The starting design was a 125-residue nanobody set against a macro domain-containing protein from an unclassified Lachnospiraceae bacterium.

Target sequence: MVFTEVQEDLFQLPEDYYLAQCISSDFAFTSNTSQAFDKKYGTRSELKRRSMAGMSTAGTYPTVIQTDREPGDGQVFNLVTKEHYYGTTSYETLQQCLALMKERVINQRIEKLAMPQIGCDQDQLEWLKVSTLILKTFADVKNLEIMVCLP

Starting nanobody: QVQLVESGGGSVQAGGSLRLSCAASGSTSSINTMGWFRQAPGKEREGVAALFIRYGLTYYADSVKGRFTVSLDNAKNTVYLQMNSLKPEDTALYYCAALTSRVVDVEFTLEYNYWGQGTQVTVSA

In silico complex, binder last:
Amino acid sequence: MVFTEVQEDLFQLPEDYYLAQCISSDFAFTSNTSQAFDKKYGTRSELKRRSMAGMSTAGTYPTVIQTDREPGDGQVFNLVTKEHYYGTTSYETLQQCLALMKERVINQRIEKLAMPQIGCDQDQLEWLKVSTLILKTFADVKNLEIMVCLP
Amino acid sequence: QVQLVESGGGSVQAGGSLRLSCAASGSTSSINTMGWFRQAPGKEREGVAALFIRYGLTYYADSVKGRFTVSLDNAKNTVYLQMNSLKPEDTALYYCAALTSRVVDVEFTLEYNYWGQGTQVTVSA
């Protein structure tokens, strides 16, 4: 695992990057980050469509739901860290979501993962603590690049 | 401008222990990672252990995990490599290295900025 923090636009990264974000299980998409994902990839609409079709466990957390960057590719990890957009999350809940994403990364042989400073915008978690948690979770994953895109 | 000086190398029998030291001087506040590398005769240099100072995290190559431990003495600007349960295949020239990049690299893919001269470790059967 190699971990880098860079001044890059998350939404302009090459097509071989998987992206990650944090959301609430109500799919409210009230944060700047979640709204940007929806604007670029239609993420909120996809999640709502799956929920109405009974294809996802809407209302559950902690969990991880994969949605598309391009049709059918599953290249967006949505870490569901809380029930309501106005609620709070914890480092423990985030850790559980990261562990679930790790299993998907290993099983799908993912090599490139990018994210914003997750947990630090609306949820006000400390980035040093969040980044330490990411490092501890993914340290043993071979051939993985993790890129944190700074604003 | 960082200088690194290793010490503590020597000869031991298999199953023995050694502690290597790496004293850092100069612009040490610019260092984000301290690494230990080794090179056996006829082999490429390989990463052994890393200490990511900002995070207080350590990482070990699979071949040494559970046997080697990295620690830092901030007051002395010295990093240690405690090597236990040594095996003949641990015989190598051991290097201390410093990385100024903030990249966390547990696969030892980056070239480190500063290097010591090395200290020999020889483990007899």
């Amino acid at each position: 695992m190699v971990f880098t923090e860079v001044q890059e636009d998350l939404f302009q990264l090459p097509e071989d990057y998987y992206l990650a974000q944090c959301i609430s299980s109500d799919f409210a998409f009230t944060s700047n980050t979640s709204q940007a994902f929806d604007k670029k990839y239609g993420t909120r609409s996809e999640l709502k469509r799956r929920s109405m079709a009974g294809m996802s466990t809407a209302g559950t957390y902690p969990t991880v739901i994969q949605t598309d960057r391009e049709p059918g590719d599953g290249q967006v990890f949505n870490l569901v860290t809380k029930e309501h957009y106005y609620g709070t999350t914890s480092y423990e809940t985030l850790q559980q979501c990261l562990a679930l994403m790790k299993e998907r990364v290993i099983n799908q042989r993912i090599e490139k993962l990018a994210m914003p400073q997750i947990g630090c915008d609306q949820d006000q978690l400390e980035w040093l603590k969040v980044s330490t948690l990411i490092l501890k979770t993914f340290a043993d994953v071979k051939n993985l690049e993790i890129m944190v895109c700074l604003p | 401008q960082v200088q690194l000086v290793e010490s503590g190398g020597g000869s031991v029998q298999a199953g023995g222990s050694l502690r290597l030291s790496c004293a850092a001087s100069g612009s040490t506040s610019s260092i984000n990672t301290m690494g230990w590398f080794r090179q056996a005769p006829g082999k490429e240099r390989e990463g052994v252990a890393a200490l990511f100072i900002r995070y207080g995290l350590t990482y070990y190559a699979d071949s040494v995990k559970g046997r080697f431990t990295v620690s830092l003495d901030n007051a002395k600007n010295t990093v240690y490599l405690q090597m236990n349960s040594l095996k003949p295949e641990d015989t190598a020239l051991y290097y201390c290295a410093a990385l100024t990049s903030r990249v966390v690299d547990v696969e030892f893919t980056l070239e480190y900025n500063y290097w010591g001269q090395g200290t020999q470790v020889t483990v007899s059967a």

Residues are numbered sequentially along each chain, not by an antibody scheme. All structures and outcomes here were computed, and no affinity was measured.

The nanobody's CDR2 lay along a target helix, with Y55 against L128, S131, T132 and L135, L57 against L135 and K136, and Y59 against A139. CDR3 ran beside the target's N-terminus: V103 rested on T4, while V104 and V106 paired backbone to backbone with F3 and M1. The binder's E107 hydrogen-bonded to the backbone of target M1 and N143, and framework D62 formed a salt bridge with target K142.

Every mutation was made in the nanobody, on the best design so far, called the parent.

## Variant 1: T100L

Computationally, the binder carrying T100L bound comparably to its parent. Neither threonine nor leucine at this CDR3 position made steady contact with the target. Some contacts elsewhere dropped out, including the D62 salt bridge, at no evident cost. The parent was kept.

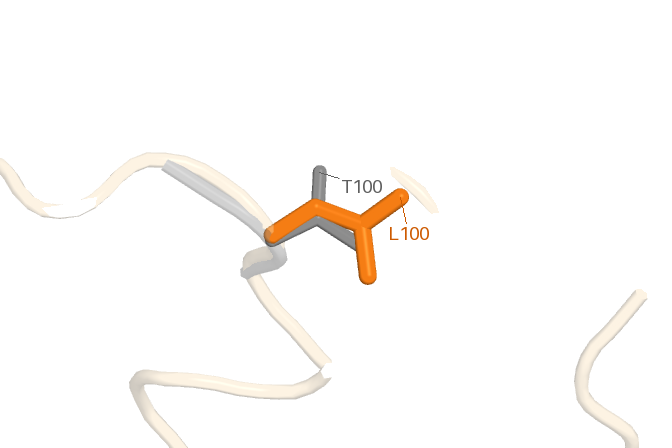
T100L, with the old side chain gray and the new one orange; target residues, blue in these close-ups, are too distant to appear here. Only one of the repeated predictions is pictured each time, with dashes for its possible hydrogen bonds; the description keeps to bonds found in a majority of the models.

## Variant 2: L57F, V106I, E107D

With L57F, V106I and E107D, predicted binding was essentially unaffected. F57 covered target L135 and K136 as leucine had, and I106 kept its backbone pairing while reaching target A139. The shorter D107 lost the bond to target N143, and Y55 shifted from target L128 and T132 toward F3. Gains and losses may have cancelled, and the parent stayed.

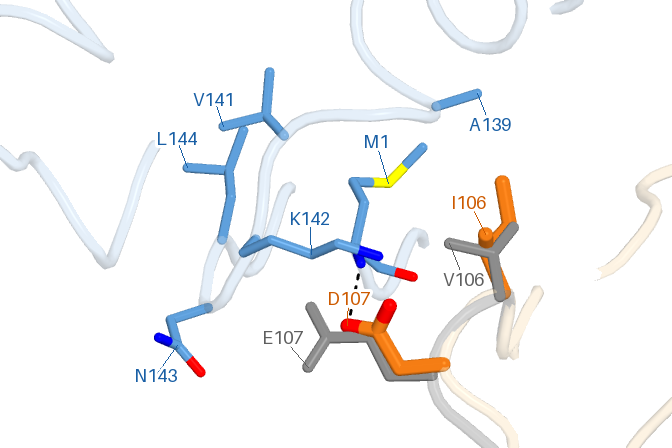
E107D and V106I near target M1, A139, K142 and N143.

## Variant 3: Y55F, R102K, E111P

The combination of Y55F, R102K and E111P registered as a predicted affinity gain. F55 held the same target residues as tyrosine: L128, S131, T132 and L135. K102 only grazed target F3, and position 111 had no steady contact before or after. Removing a hydroxyl may have suited the largely nonpolar patch, but no mutation could be credited alone. This became the parent.

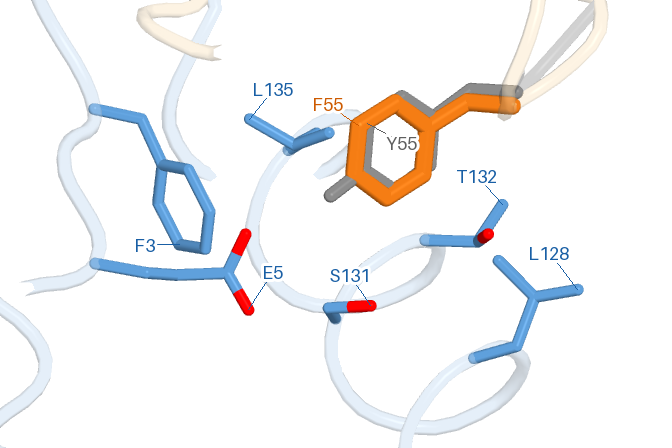
Y55F among target F3, E5, L128, S131, T132 and L135.

## Variant 4: R54H, F55G, V104Y

After R54H, F55G and V104Y, the predicted affinity was far lower, and the complex could not be modelled with confidence. In the parent, R54 formed a salt bridge with target E5, F55 covered the helix, and V104 fitted against target F3 and L135. Glycine removed the ring entirely and tyrosine may have crowded valine's site, but their effects were inseparable. The variant was dropped.

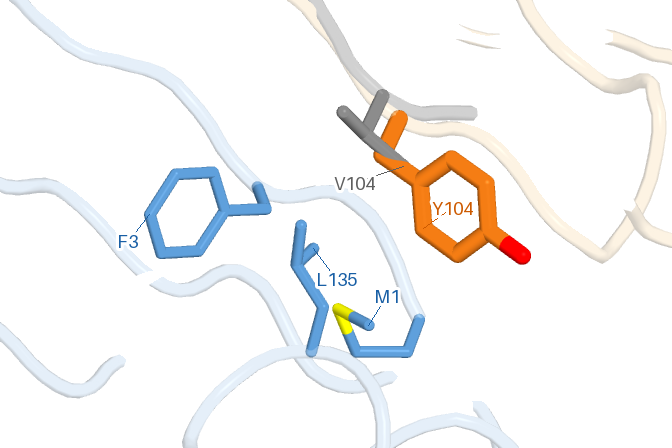
V104Y beside target M1, F3 and L135.

## Variant 5: F55W

Changing F55 to tryptophan left the modelled hold on the target neither tighter nor looser. W55 kept the helix contacts, reached target F3 and hydrogen-bonded to target S131. The site evidently had room for a larger ring, though the added contacts brought no clear benefit. F55 stayed.

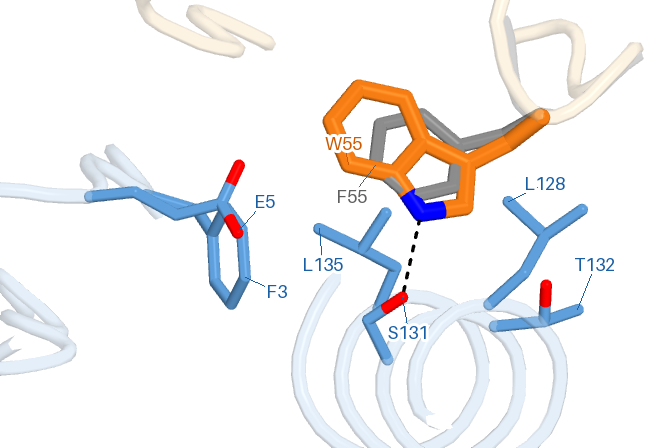
F55W with target F3, L128, S131, T132 and L135.

## Variant 6: R54Y, F55Y, E107Y

The binder carrying R54Y, F55Y and E107Y was computed to bind far less well than its parent. Y54 traded the salt bridge for contact with target L128. Y55 hydrogen-bonded to target E5 and touched F3 but left L128 and T132, while Y107 bonded to the backbone of target V141 in place of N143. The binder's L57 also lost target T132, and V104 lost its packing against F3. Poorer nonpolar packing may have outweighed the new bonds. Nothing was carried forward.

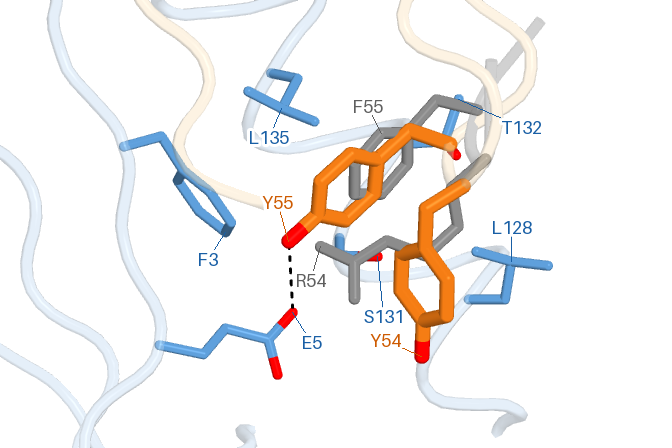
F55Y and R54Y near target F3, E5, L128 and L135.

## Variant 7: R54E, V106I, T109E

With R54E, V106I and T109E, predicted binding suffered badly, and no reliable placement emerged. R54E put a negative charge where arginine had paired with target E5, so repulsion was a plausible cause. I106 had been tolerated in variant 2, and T109 had only brushed target V2, though neither mutation could be cleared. The parent stood.

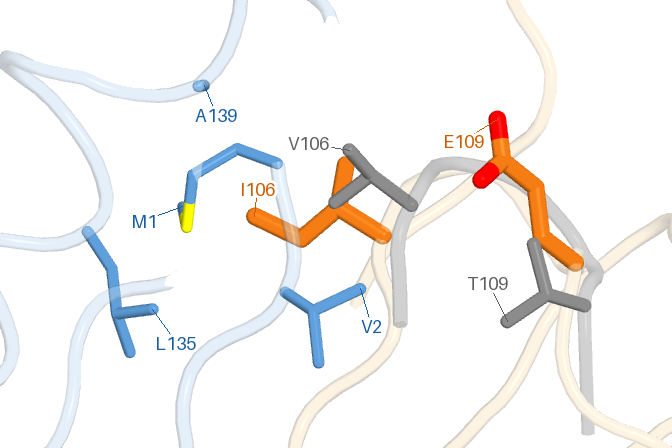
V106I and T109E near target M1, V2, L135 and A139.

## Variant 8: N32H

N32H came out as probably neutral for predicted affinity. This CDR1 position had no lasting target contact as either asparagine or histidine, which likely explains the indifference. N32 was retained.

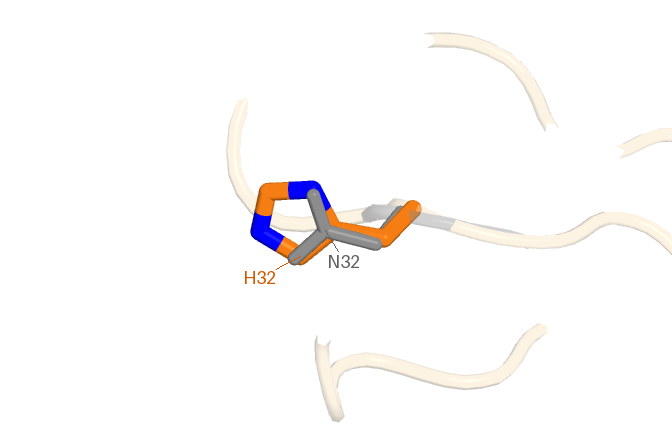
N32H, with no target residue near enough to draw.

## Variant 9: F55L, L57S, D105E

After F55L, L57S and D105E, the expected affinity was much lower, and the binder's position was uncertain. The parent's F55 and L57 together covered the target helix from L128 to K136, whereas D105 scarcely met target M1 and V2. Shrinking both helix-facing side chains, and making one polar, probably removed too much nonpolar surface. The variant was set aside.

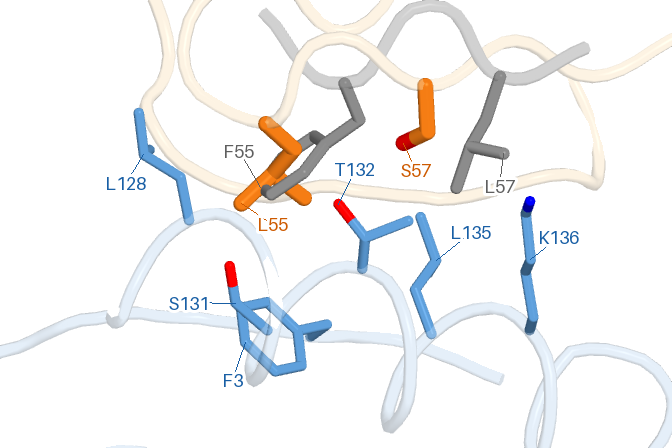
F55L and L57S over target L128, S131, T132, L135 and K136.

## Variant 10: V106T

Changing V106 to threonine tightened the modelled hold on the target. Threonine is shaped like valine, with a hydroxyl replacing one methyl. T106 kept the backbone pairing with target M1, shifted its packing from M1 to A139, and added hydrogen bonds to the backbone of both. The neighboring E107 also settled against target K142. The hydroxyl likely satisfied backbone groups that valine could not, and this variant became the parent.

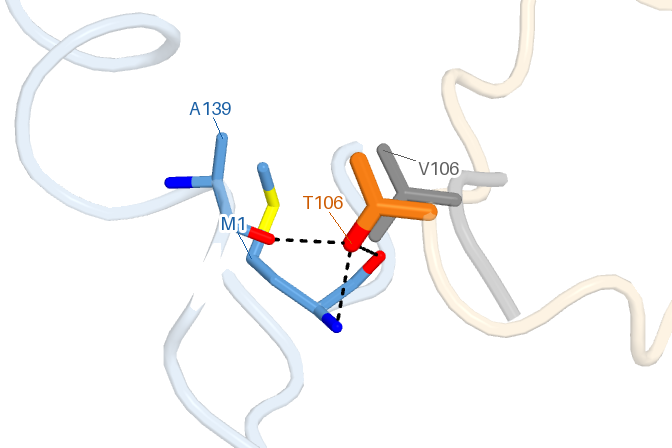
V106T beside target M1 and A139.

## Variant 11: R54H

Computationally, the R54H binder bound about as well as its parent. Histidine gave up the salt bridge with target E5 and leaned on target L128 instead. The bridge therefore seemed replaceable, which pointed toward F55G or V104Y as the trouble in variant 4. R54 stayed.

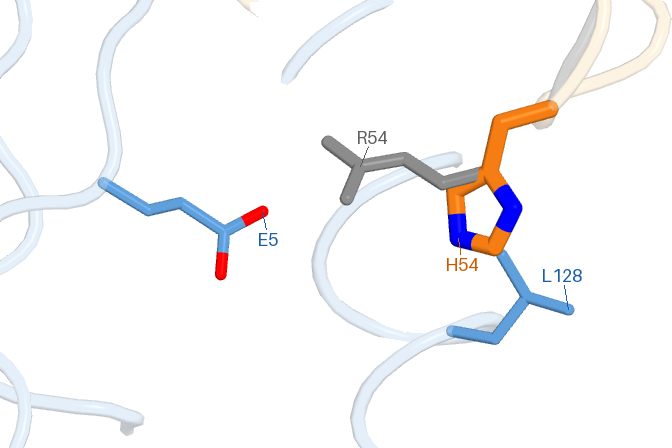
R54H near target E5 and L128.

## Variant 12: L57D, Y59F, V104A

With L57D, Y59F and V104A, predicted binding fell sharply, leaving no trustworthy model of the complex. L57 had lain against target T132, L135 and K136, Y59 against A139, and V104 against F3 and L135. Aspartate brought charge to a nonpolar contact and alanine offered less bulk, so packing around target L135 may have failed from both sides. The parent was kept.

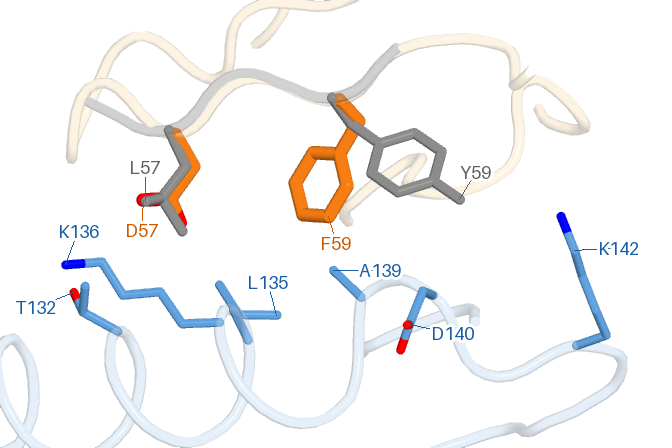
L57D and Y59F, laid onto the parent's pose, near target T132, L135, K136 and A139.

## Variant 13: Y59F

Y59F alone registered as making little difference to predicted affinity. Phenylalanine rested on target A139 just as tyrosine had, so the hydroxyl appeared dispensable. That made L57D and V104A the likelier causes of the previous loss. Y59 was retained.

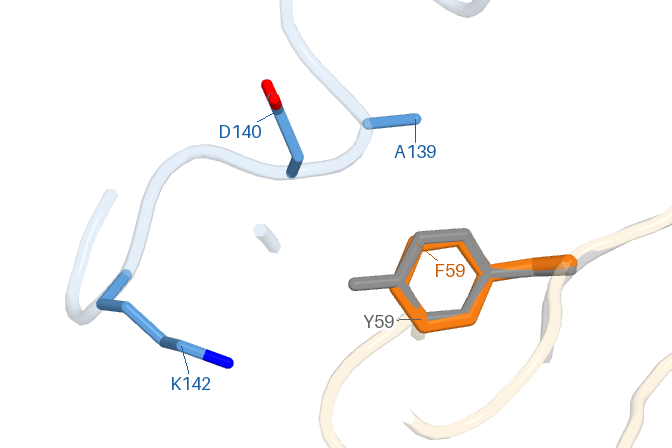
Y59F near target A139, D140 and K142.

## Variant 14: F55L, Y59F, E107A

After F55L, Y59F and E107A, the computed affinity was far lower. L55 reached only target L128, F59 left target A139, and L57 lost target T132. A107 merely grazed target M1, without glutamate's backbone hydrogen bonds or its contact with K142. Since Y59F alone was tolerated, losing the ring at 55, the glutamate at 107, or both probably did the harm. The variant was dropped.

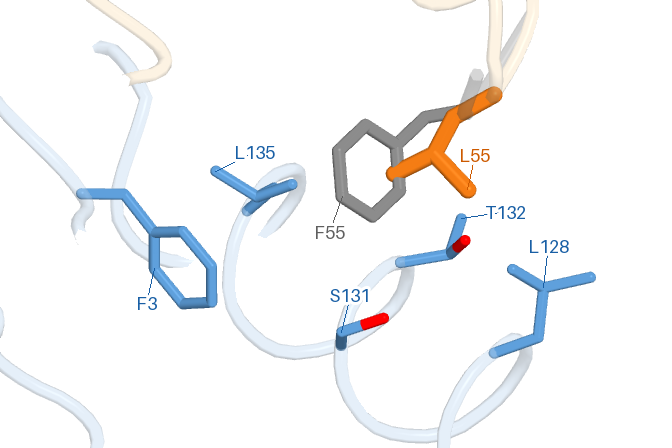
F55L with target F3, L128, S131, T132 and L135.

## Variant 15: F55Y, T106V, P111E

Making F55Y, T106V and P111E together left the modelled hold much looser. All three restored starting residues. Y55 kept the helix contacts and added a hydrogen bond to target E5, while position 111 still had no steady contact. V106 lost threonine's extra hydrogen bonds, and E107 came away from target K142. Undoing V106T probably explained part of the loss, but the contacts did not reveal the other mutations' share. The parent stood.

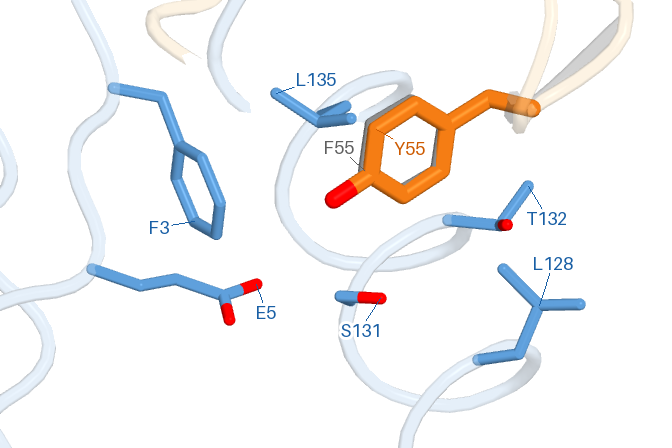
F55Y among target E5, L128, S131, T132 and L135.

## The final design

The best design was variant 10, carrying Y55F, R102K, V106T and E111P. It was predicted to bind far better than the start, with a confidently modelled interface.

Final nanobody: QVQLVESGGGSVQAGGSLRLSCAASGSTSSINTMGWFRQAPGKEREGVAALFIRFGLTYYADSVKGRFTVSLDNAKNTVYLQMNSLKPEDTALYYCAALTSKVVDTEFTLPYNYWGQGTQVTVSA

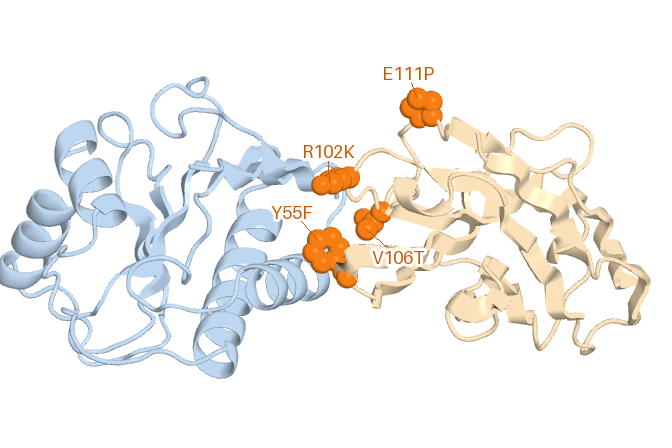
The final complex, with the target pale blue, the binder pale orange and side chains that differ from the start as orange spheres.

## What this target wants

The predictions favored nonpolar cover from CDR2 over the target helix around L135. Binder position 55 did best with phenylalanine or tryptophan, and 57 suited leucine or, within one combination, phenylalanine. Either tyrosine or phenylalanine served at 59, against target A139. Position 54 accepted arginine or histidine.

In CDR3, they favored backbone pairing with the target's N-terminus, with valine at 104 against target F3 and L135. Threonine at 106, bonding to the backbone of target M1 and A139, gave the only gain traceable to a single mutation. Glutamate at 107 reached the nearby target backbone and K142.

The predictions argued against glycine, leucine or a return to tyrosine at 55, serine or aspartate at 57, glutamate or tyrosine at 54, and alanine or tyrosine at 104 or 107. These warnings all came from combined mutations, so each is tentative. Single mutations away from the interface, at 32 and 100, changed little.